Fitting a helical minibinder to a Zavarzinia cellulose synthase

An oily surface bordered by charges poses a chemical problem: a binder must cover the nonpolar side chains closely without burying polar groups that lack partners. The largely helical site considered here, on cellulose synthase from Zavarzinia, is such a surface. All structures were computer models, and each effect on binding was predicted from them, not measured.

The target sequence, possibly a single domain of the protein: MILPGRAAAPAAEGPEARYRDALFTEGALDPFFAALADEVLVLAGTEDAVAFMRQVGRRLASVMPLGPCDTLEALETAANQALRGRRWGWVRLAEVEAGIRISHGALPVVVTIRTQSALAALLEGLYSTWMHRAGGADHLQARHIAPGEAGTIDLLYGR

The starting 64-residue minibinder: SEEVEKLKEAIFENLDDMSNSELFKVLKALFDLFFDALEEGNKEEAYEYAELFREFLMEKMEKR

Computed backbone of the complex, before any changes:
Amino acid sequence: MILPGRAAAPAAEGPEARYRDALFTEGALDPFFAALADEVLVLAGTEDAVAFMRQVGRRLASVMPLGPCDTLEALETAANQALRGRRWGWVRLAEVEAGIRISHGALPVVVTIRTQSALAALLEGLYSTWMHRAGGADHLQARHIAPGEAGTIDLLYGR
Amino acid sequence: SEEVEKLKEAIFENLDDMSNSELFKVLKALFDLFFDALEEGNKEEAYEYAELFREFLMEKMEKR
């Protein structure tokens, strides 16, 4: 909440306040998510790590809400705007026989064999929440299907 | 803030004695506090929790 001193507080408090504001708008949390995936796997084992990372993705969707989307094309455009504003890469959405194929590229962290399932789970939570908010049924989920070509993580949303 | 300082002190004074299960609970709590602050628009508090979260992770990674 910004109170009566609002205009003066961010700019008037100088470079530290500017730096803190840029931290949340320029993707400075990227090292957190790389370290988060590794540490959760160490502390909790795979099953609990995947479940937690999926919840992380759901929370990320809450702080990156999309505007109204009536078409798949509008959803892709809005998602890419949100991702680019936070430097989280790009996404491509394609209708396929089984549902919607989601290809997410250029994650700001190195995806390794060790962390791939946890980072894919994060994307599962993110896209499931975005699709649900756009009108998808509660029982449908985005699920990791394979590493995509050229370093993407690919998910299938549907049955 | 005073609440964040008390939490930081409690975590780091006990860090070496915590089991993996306890560390996982701390990690989840810090994550929730960070996102709760973000969702409320409290950027200052969110920053404080993010910094604490970063310090917690770096400390555990270096000791491992």
């Amino acid at each position: 909440m910004i109170l009566p001193g609002r205009a003066a507080a961010p700019a008037a408090e100088g470079p530290e306040a500017r730096y803190r504001d840029a931290l949340f708008t320029e993707g400075a949390l990227d090292p957190f998510f790389a370290a988060l995936a590794d540490e959760v796997l160490v502390l909790a084992g795979t099953e609990d790590a995947v479940a937690f990372m999926r919840q992380v993705g759901r929370r990320l969707a809450s702080v990156m809400p999309l505007g109204p989307c009536d078409t798949l094309e509008a959803l892709e455009t809005a998602a890419n705007q949100a991702l680019r504003g936070r430097r989280w890469g790009w996404v491509r959405l394609a209708e396929v026989e089984a549902g919607i194929r989601i290809s997410h590229g250029a994650l700001p962290v190195v995806v390794t064999i060790r962390t791939q399932s946890a980072l894919a789970a994060l994307l599962e939570g993110l896209y499931s929440t975005w699709m649900h908010r756009a009108g998808g049924a509660d029982h449908l989920q985005a699920r990791h299907i394979a590493p995509g070509e050229a370093g993407t993580i690919d998910l299938l949303y549907g049955r | 803030s005073e609440e964040v300082e008390k939490l930081k002190e409690a975590i780091f004074e006990n860090l070496d004695d915590m089991s993996n299960s306890e560390l996982f609970k701390v990690l989840k709590a810090l994550f929730d506090l960070f996102f709760d602050a973000l969702e409320e628009g409290n950027k200052e508090e969110a920053y404080e929790y993010a910094e604490l979260f970063r310090e917690f992770l770096m400390e555990k990674m270096e000791k491992r």

Its second and third helices faced the target. Each step altered the working design, the best so far, and was compared with it.

The first step changed the binder's Arg64 to His. This terminal arginine had formed a salt bridge with target Glu39 and touched Val42. The substitution was predicted to be harmless, but was not kept. Histidine made no lasting contact, so a bridge at the chain's probably mobile end seemed to contribute little.

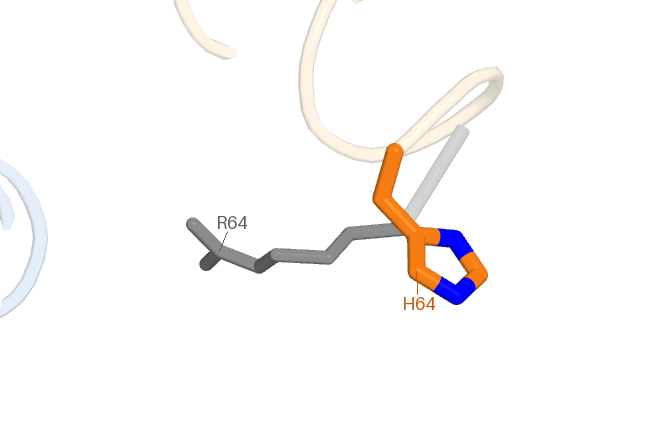
Arg64 to His, with the old side chain in gray laid onto the new pose and the new one in orange; target residues, blue in these close-ups, are too distant to be drawn here. Each close-up shows one of several predicted models, with close polar atoms joined by dashes; the text goes by what most predictions agree on, which may be fewer bonds.

Next came Phe34 to Tyr, in the second helix, where the ring had rested against target Phe24 and Leu29. This was predicted to be helpful and entered the working design. Tyrosine retained only the Leu29 contact, while the binder shifted and its Met61 reached target Ala35. The gain may have come from that repositioning, since no hydrogen bond to the target appeared for the new hydroxyl.

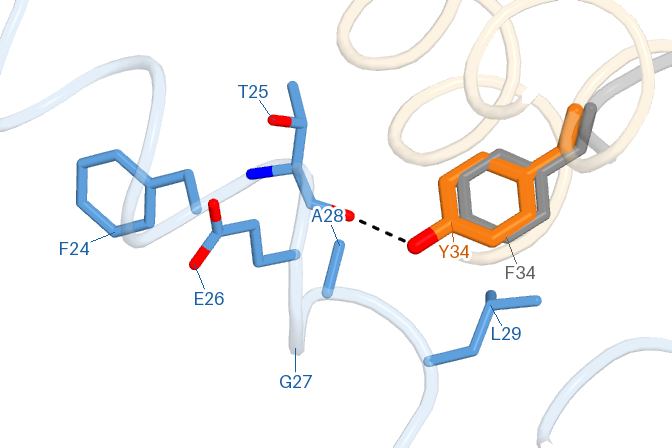
Phe34 to Tyr, beside the target stretch from Phe24 to Leu29.

Leu38 to Tyr replaced a side chain that had touched target Val63. The prediction was that this would be harmful, and leucine stayed. Tyrosine still met Val63, so the contacts did not explain the loss; the bulkier, more polar ring may have fitted less well.

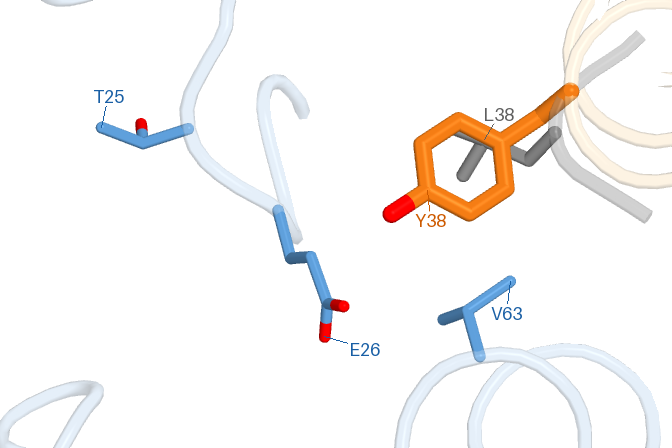
Leu38 to Tyr, with target Thr25, Glu26 and Val63.

In the third helix, Phe53 to Ile removed a ring lying against target Leu29 and Leu36. Predicted to be helpful, it was carried forward. Isoleucine held on to Leu29, and the binder's Leu57 took over Leu36. Binder Phe35 also reached target Val56, although binder Leu27 lost target Val40 and Phe52. A smaller nonpolar side chain probably let its neighbors settle more favorably.

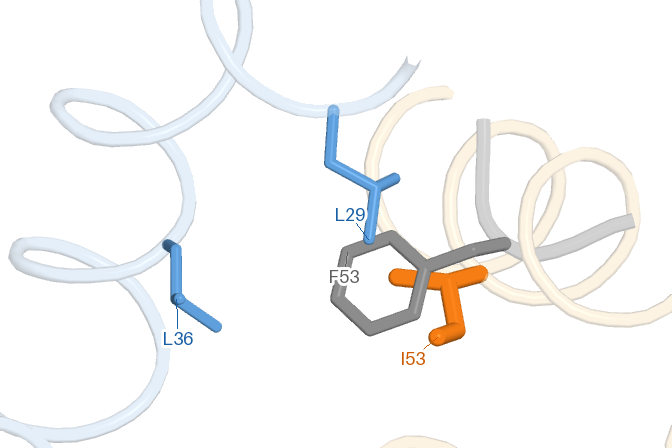
Phe53 to Ile, with target Leu29 and Leu36.

The following step was Phe35 to Gln, at a second-helix position touching target Val56, Arg59, Leu60 and Val63. It was predicted to be very harmful and was discarded. The models no longer placed the binder with any confidence. A polar amide was presumably a poor replacement for a ring covering this largely oily patch.

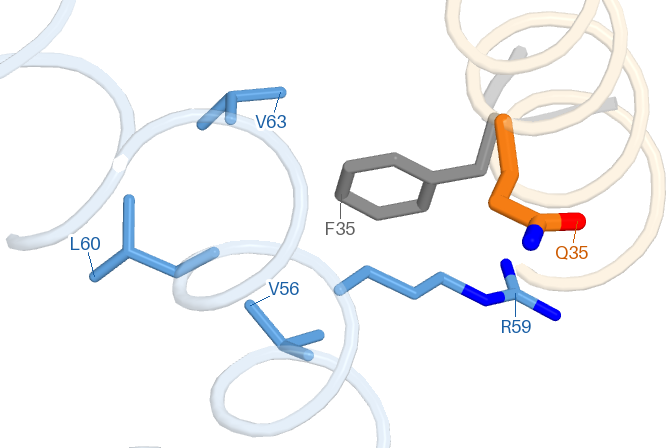
Phe35 to Gln, with target Val56, Arg59, Leu60 and Val63.

Lys43 to Tyr, Arg54 to Lys and Lys60 to Leu were then made together in the third helix. The old residues had, respectively, formed a salt bridge with target Glu26, leaned on Phe32 and touched Glu39. The combination was predicted to be helpful, and all three joined the working design. In a shifted pose, Tyr43 hydrogen-bonded to target Glu16 through a backbone group and lay against Tyr19, Arg20, Leu23 and Phe24. Lys54 touched target Leu29 as well as Phe32, and Leu60 remained beside Glu39. Broader nonpolar coverage may have helped, but no single substitution could be credited.

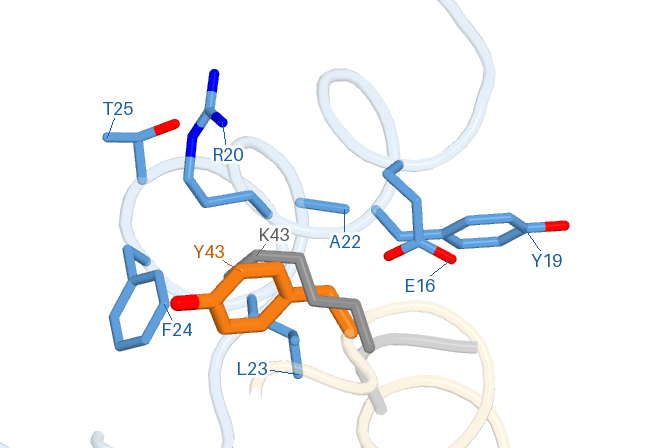
Lys43 to Tyr, with target Glu16, Tyr19, Arg20, Leu23 and Phe24.

Tyr43 to Glu then removed the ring that had spanned those target residues from Glu16 to Phe24. The change was predicted to be harmless, though it was not adopted. Glutamate found no stable partner, and binder Glu44 also lost its contacts. Despite its broad footprint, the tyrosine appeared dispensable, so the preceding gain may have rested on the other substitutions or the shifted pose.

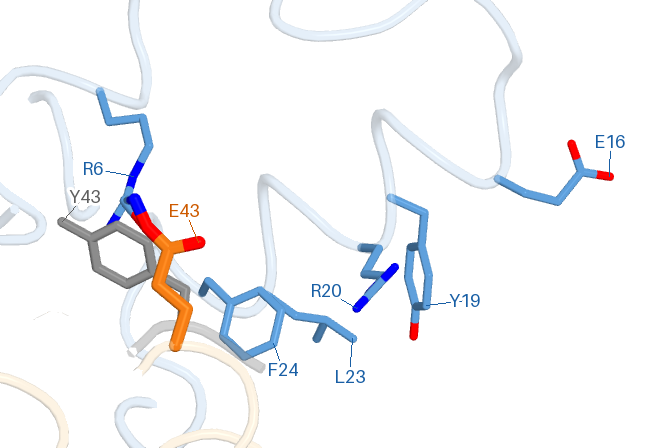
Tyr43 to Glu, with target Glu16, Tyr19, Arg20, Leu23 and Phe24.

Another step combined Leu27 to His, Glu44 to Ser and Arg64 to Lys. Leu27 had touched target Leu36, and Glu44 had met Glu16 and Tyr19. Arg64 had bridged to target Glu39 and touched Val42, near the like-charged Arg114. Together they were predicted to be harmless, leaving the working design unchanged. Histidine reached target Leu36 and Val40, serine made no persistent contact, and lysine preserved the salt bridge. These positions seemed tolerant, although opposing effects could have cancelled.

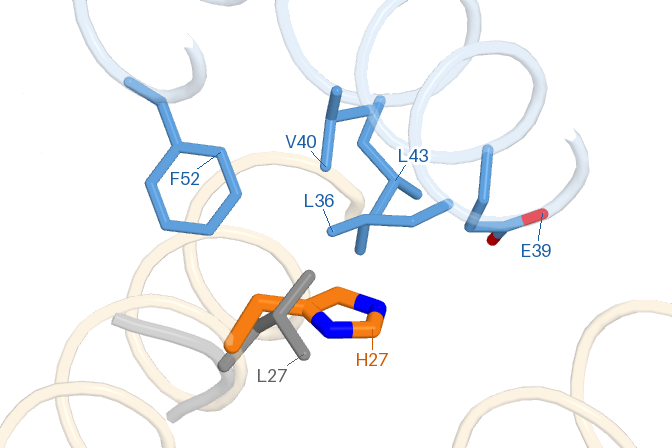
Leu27 to His, with target Leu36, Glu39, Val40, Leu43 and Phe52.

Leu23 to Val, Ile53 to Gln and Leu60 to Phe altered residues that had touched target Leu43, Leu29 and Glu39, respectively. This set was predicted to be very harmful and was dropped. Valine still met target Leu43, which Phe60 now touched too, while Gln53 left Leu29 for Phe32. An amide among oily residues, or crowding by the new ring, could have been responsible; the step did not separate them.

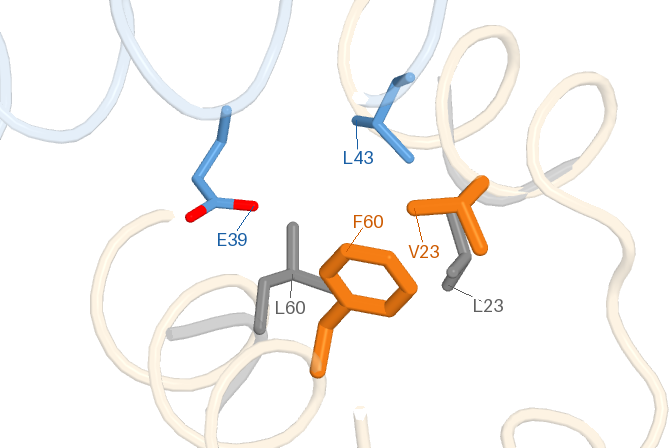
Leu60 to Phe and Leu23 to Val, with target Glu39 and Leu43.

Glu44 to Asp shortened a residue that had touched target Tyr19 and made a backbone hydrogen bond with Glu16, close to that residue's negative charge. Harmless in the prediction, it was not retained. Aspartate lost these contacts and binder Tyr43 shed several of its own, while Tyr34 hydrogen-bonded to the backbone of target Thr25 and Glu26. This edge of the interface apparently could rearrange at little cost.

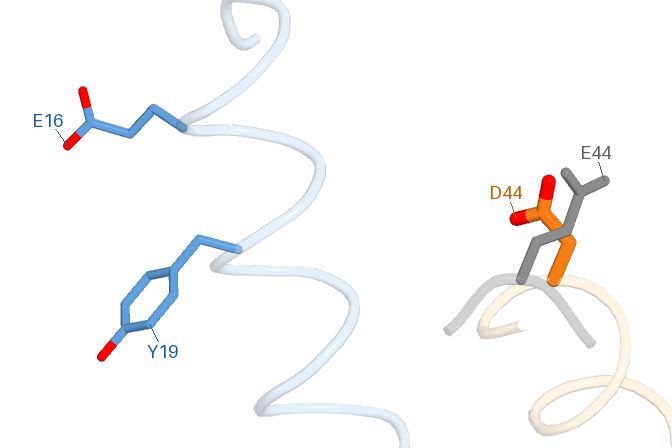
Glu44 to Asp, with target Glu16 and Tyr19.

Glu44 to Lys reversed the charge at the same spot, beside target Glu16 and Tyr19. It too was predicted to be harmless, and glutamate stayed. Lysine kept the backbone hydrogen bond and the Tyr19 contact but formed no salt bridge. Removing the like-charge pairing brought no evident gain, perhaps because water screened it.

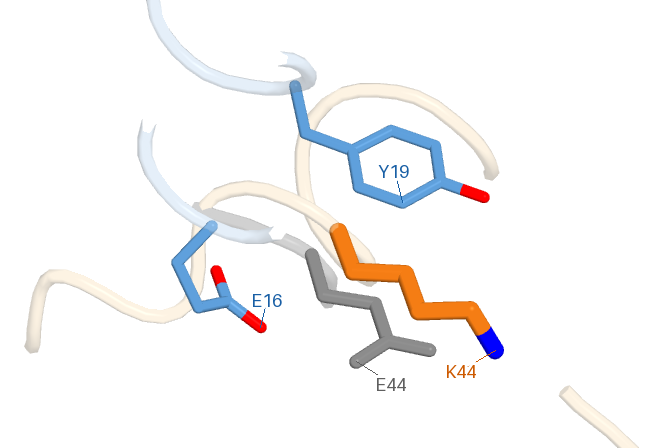
Glu44 to Lys, with target Glu16 and Tyr19.

The binder's Phe24 to Met replaced a ring nestled among target Val40, Leu43, Ala44, Asp48 and Phe52. The substitution was predicted to be harmless and was set aside. Methionine kept all but Asp48, suggesting that a flexible nonpolar chain could fill this space about as well as a ring.

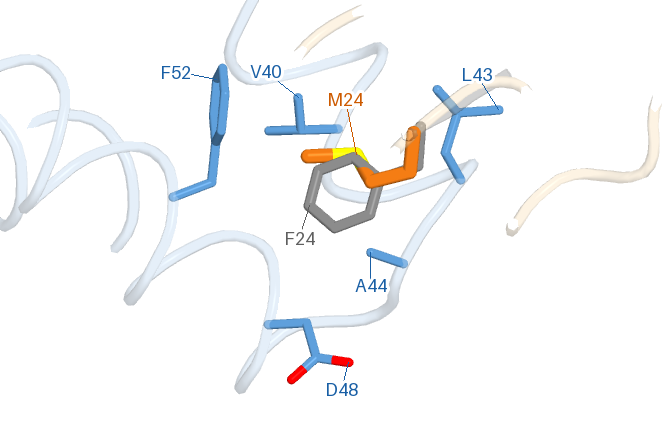
Binder Phe24 to Met, with target Val40, Leu43, Ala44, Asp48 and Phe52.

With Tyr34 to Asn, the binder gave up a ring that had rested on target Leu29. A harmful effect was predicted, so tyrosine remained. Asparagine instead touched and hydrogen-bonded to target Tyr19, while binder Phe35 lost target Val56. The new polar contact probably could not repay the lost nonpolar cover.

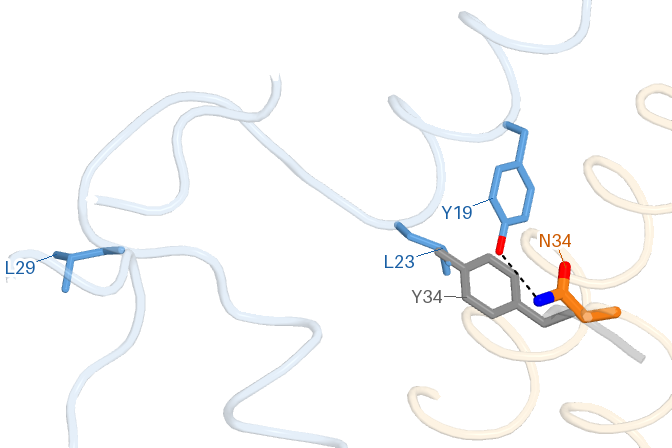
Tyr34 to Asn, with target Tyr19, Leu23 and Leu29.

Phe35 to Leu returned to the ring that covered target Val56, Arg59, Leu60 and Val63. This was predicted to be harmful, though less so than glutamine, and was rejected. Leucine touched only Arg59, the pose shifted, and binder Tyr34 lost target Leu29. Being nonpolar was apparently not enough here: the ring's size and flat shape seemed to matter too.

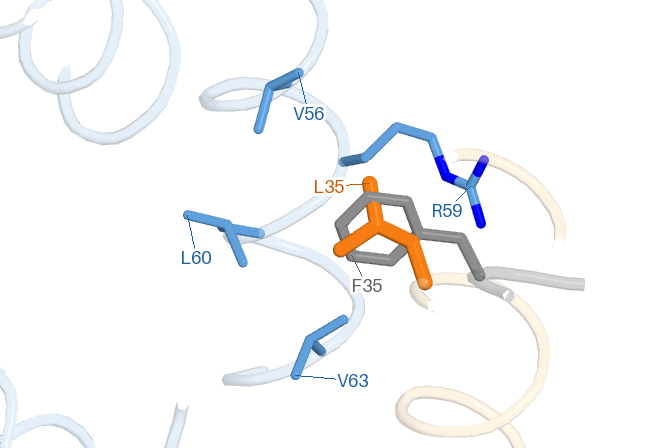
Phe35 to Leu, with target Val56, Arg59, Leu60 and Val63.

The binder's Glu39 to Gln neutralized a salt-bridge partner of target Arg59. The models predicted it to be harmless, and the working design stood. Glutamine hydrogen-bonded to the same arginine, and binder Asp32 and Asp36 probably supplied enough negative charge nearby.

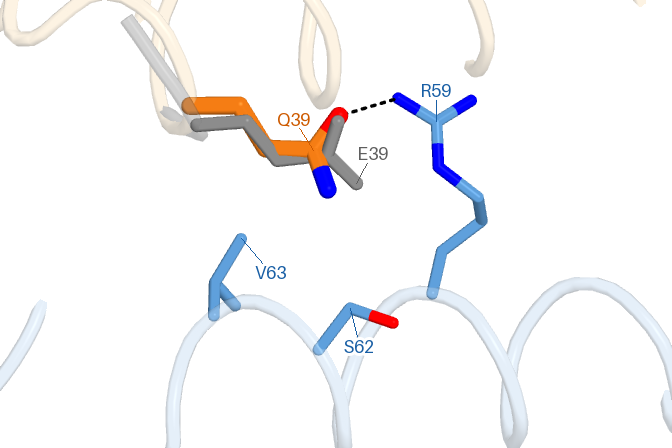
Binder Glu39 to Gln, with target Arg59, Ser62 and Val63.

The binder's Leu23 to Glu put a charge where leucine had touched target Leu43. This was predicted to be harmless but was not taken up. Glutamate maintained the contact, perhaps through its methylene groups while its carboxylate stayed in water.

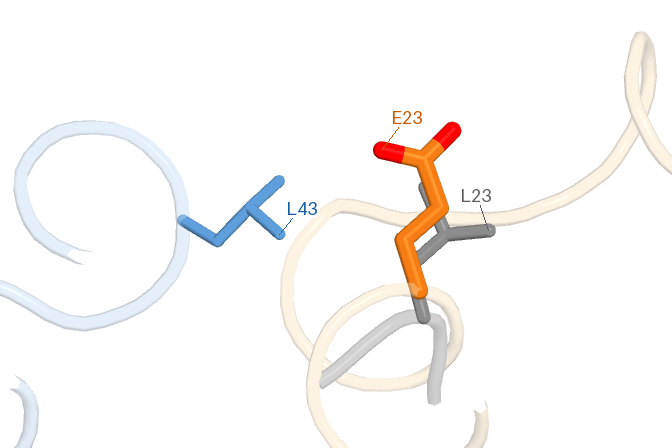
Binder Leu23 to Glu, with target Leu43.

The best design overall was the one from the sixth step, carrying Phe34 to Tyr, Phe53 to Ile, Lys43 to Tyr, Arg54 to Lys and Lys60 to Leu. Its interface was modelled with confidence, and it was predicted to bind far better than the starting design.

Its sequence: SEEVEKLKEAIFENLDDMSNSELFKVLKALFDLYFDALEEGNYEEAYEYAELIKEFLMELMEKR

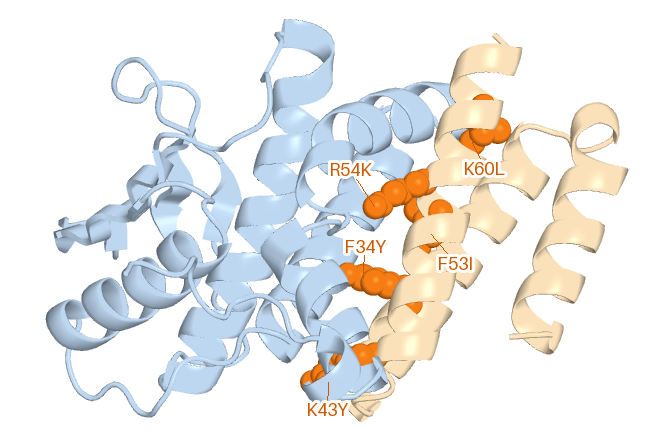
The whole final complex, with the target in pale blue, the binder in pale orange and the side chains that differ from the start as orange spheres.

For this target, the predictions favored a well-fitted nonpolar core. Binder position 35 needed phenylalanine over target Val56, Arg59, Leu60 and Val63. Beside target Leu29, tyrosine did best at binder position 34 and the compact isoleucine at 53. Leucine was preferred to tyrosine at 38, against target Val63, while either phenylalanine or methionine served at 24, near target Val40, Leu43 and Phe52. Tyr43, Lys54 and Leu60 were favored only as a group, and the tyrosine could be replaced.

Binder positions 23, 39, 43, 44 and 64 tolerated changes in charge, with no predicted gain. The predictions argued against shrinking the rings at 34 and 35 or exchanging them for amides, against a bulky ring at 38, and against combining Val23, Gln53 and Phe60.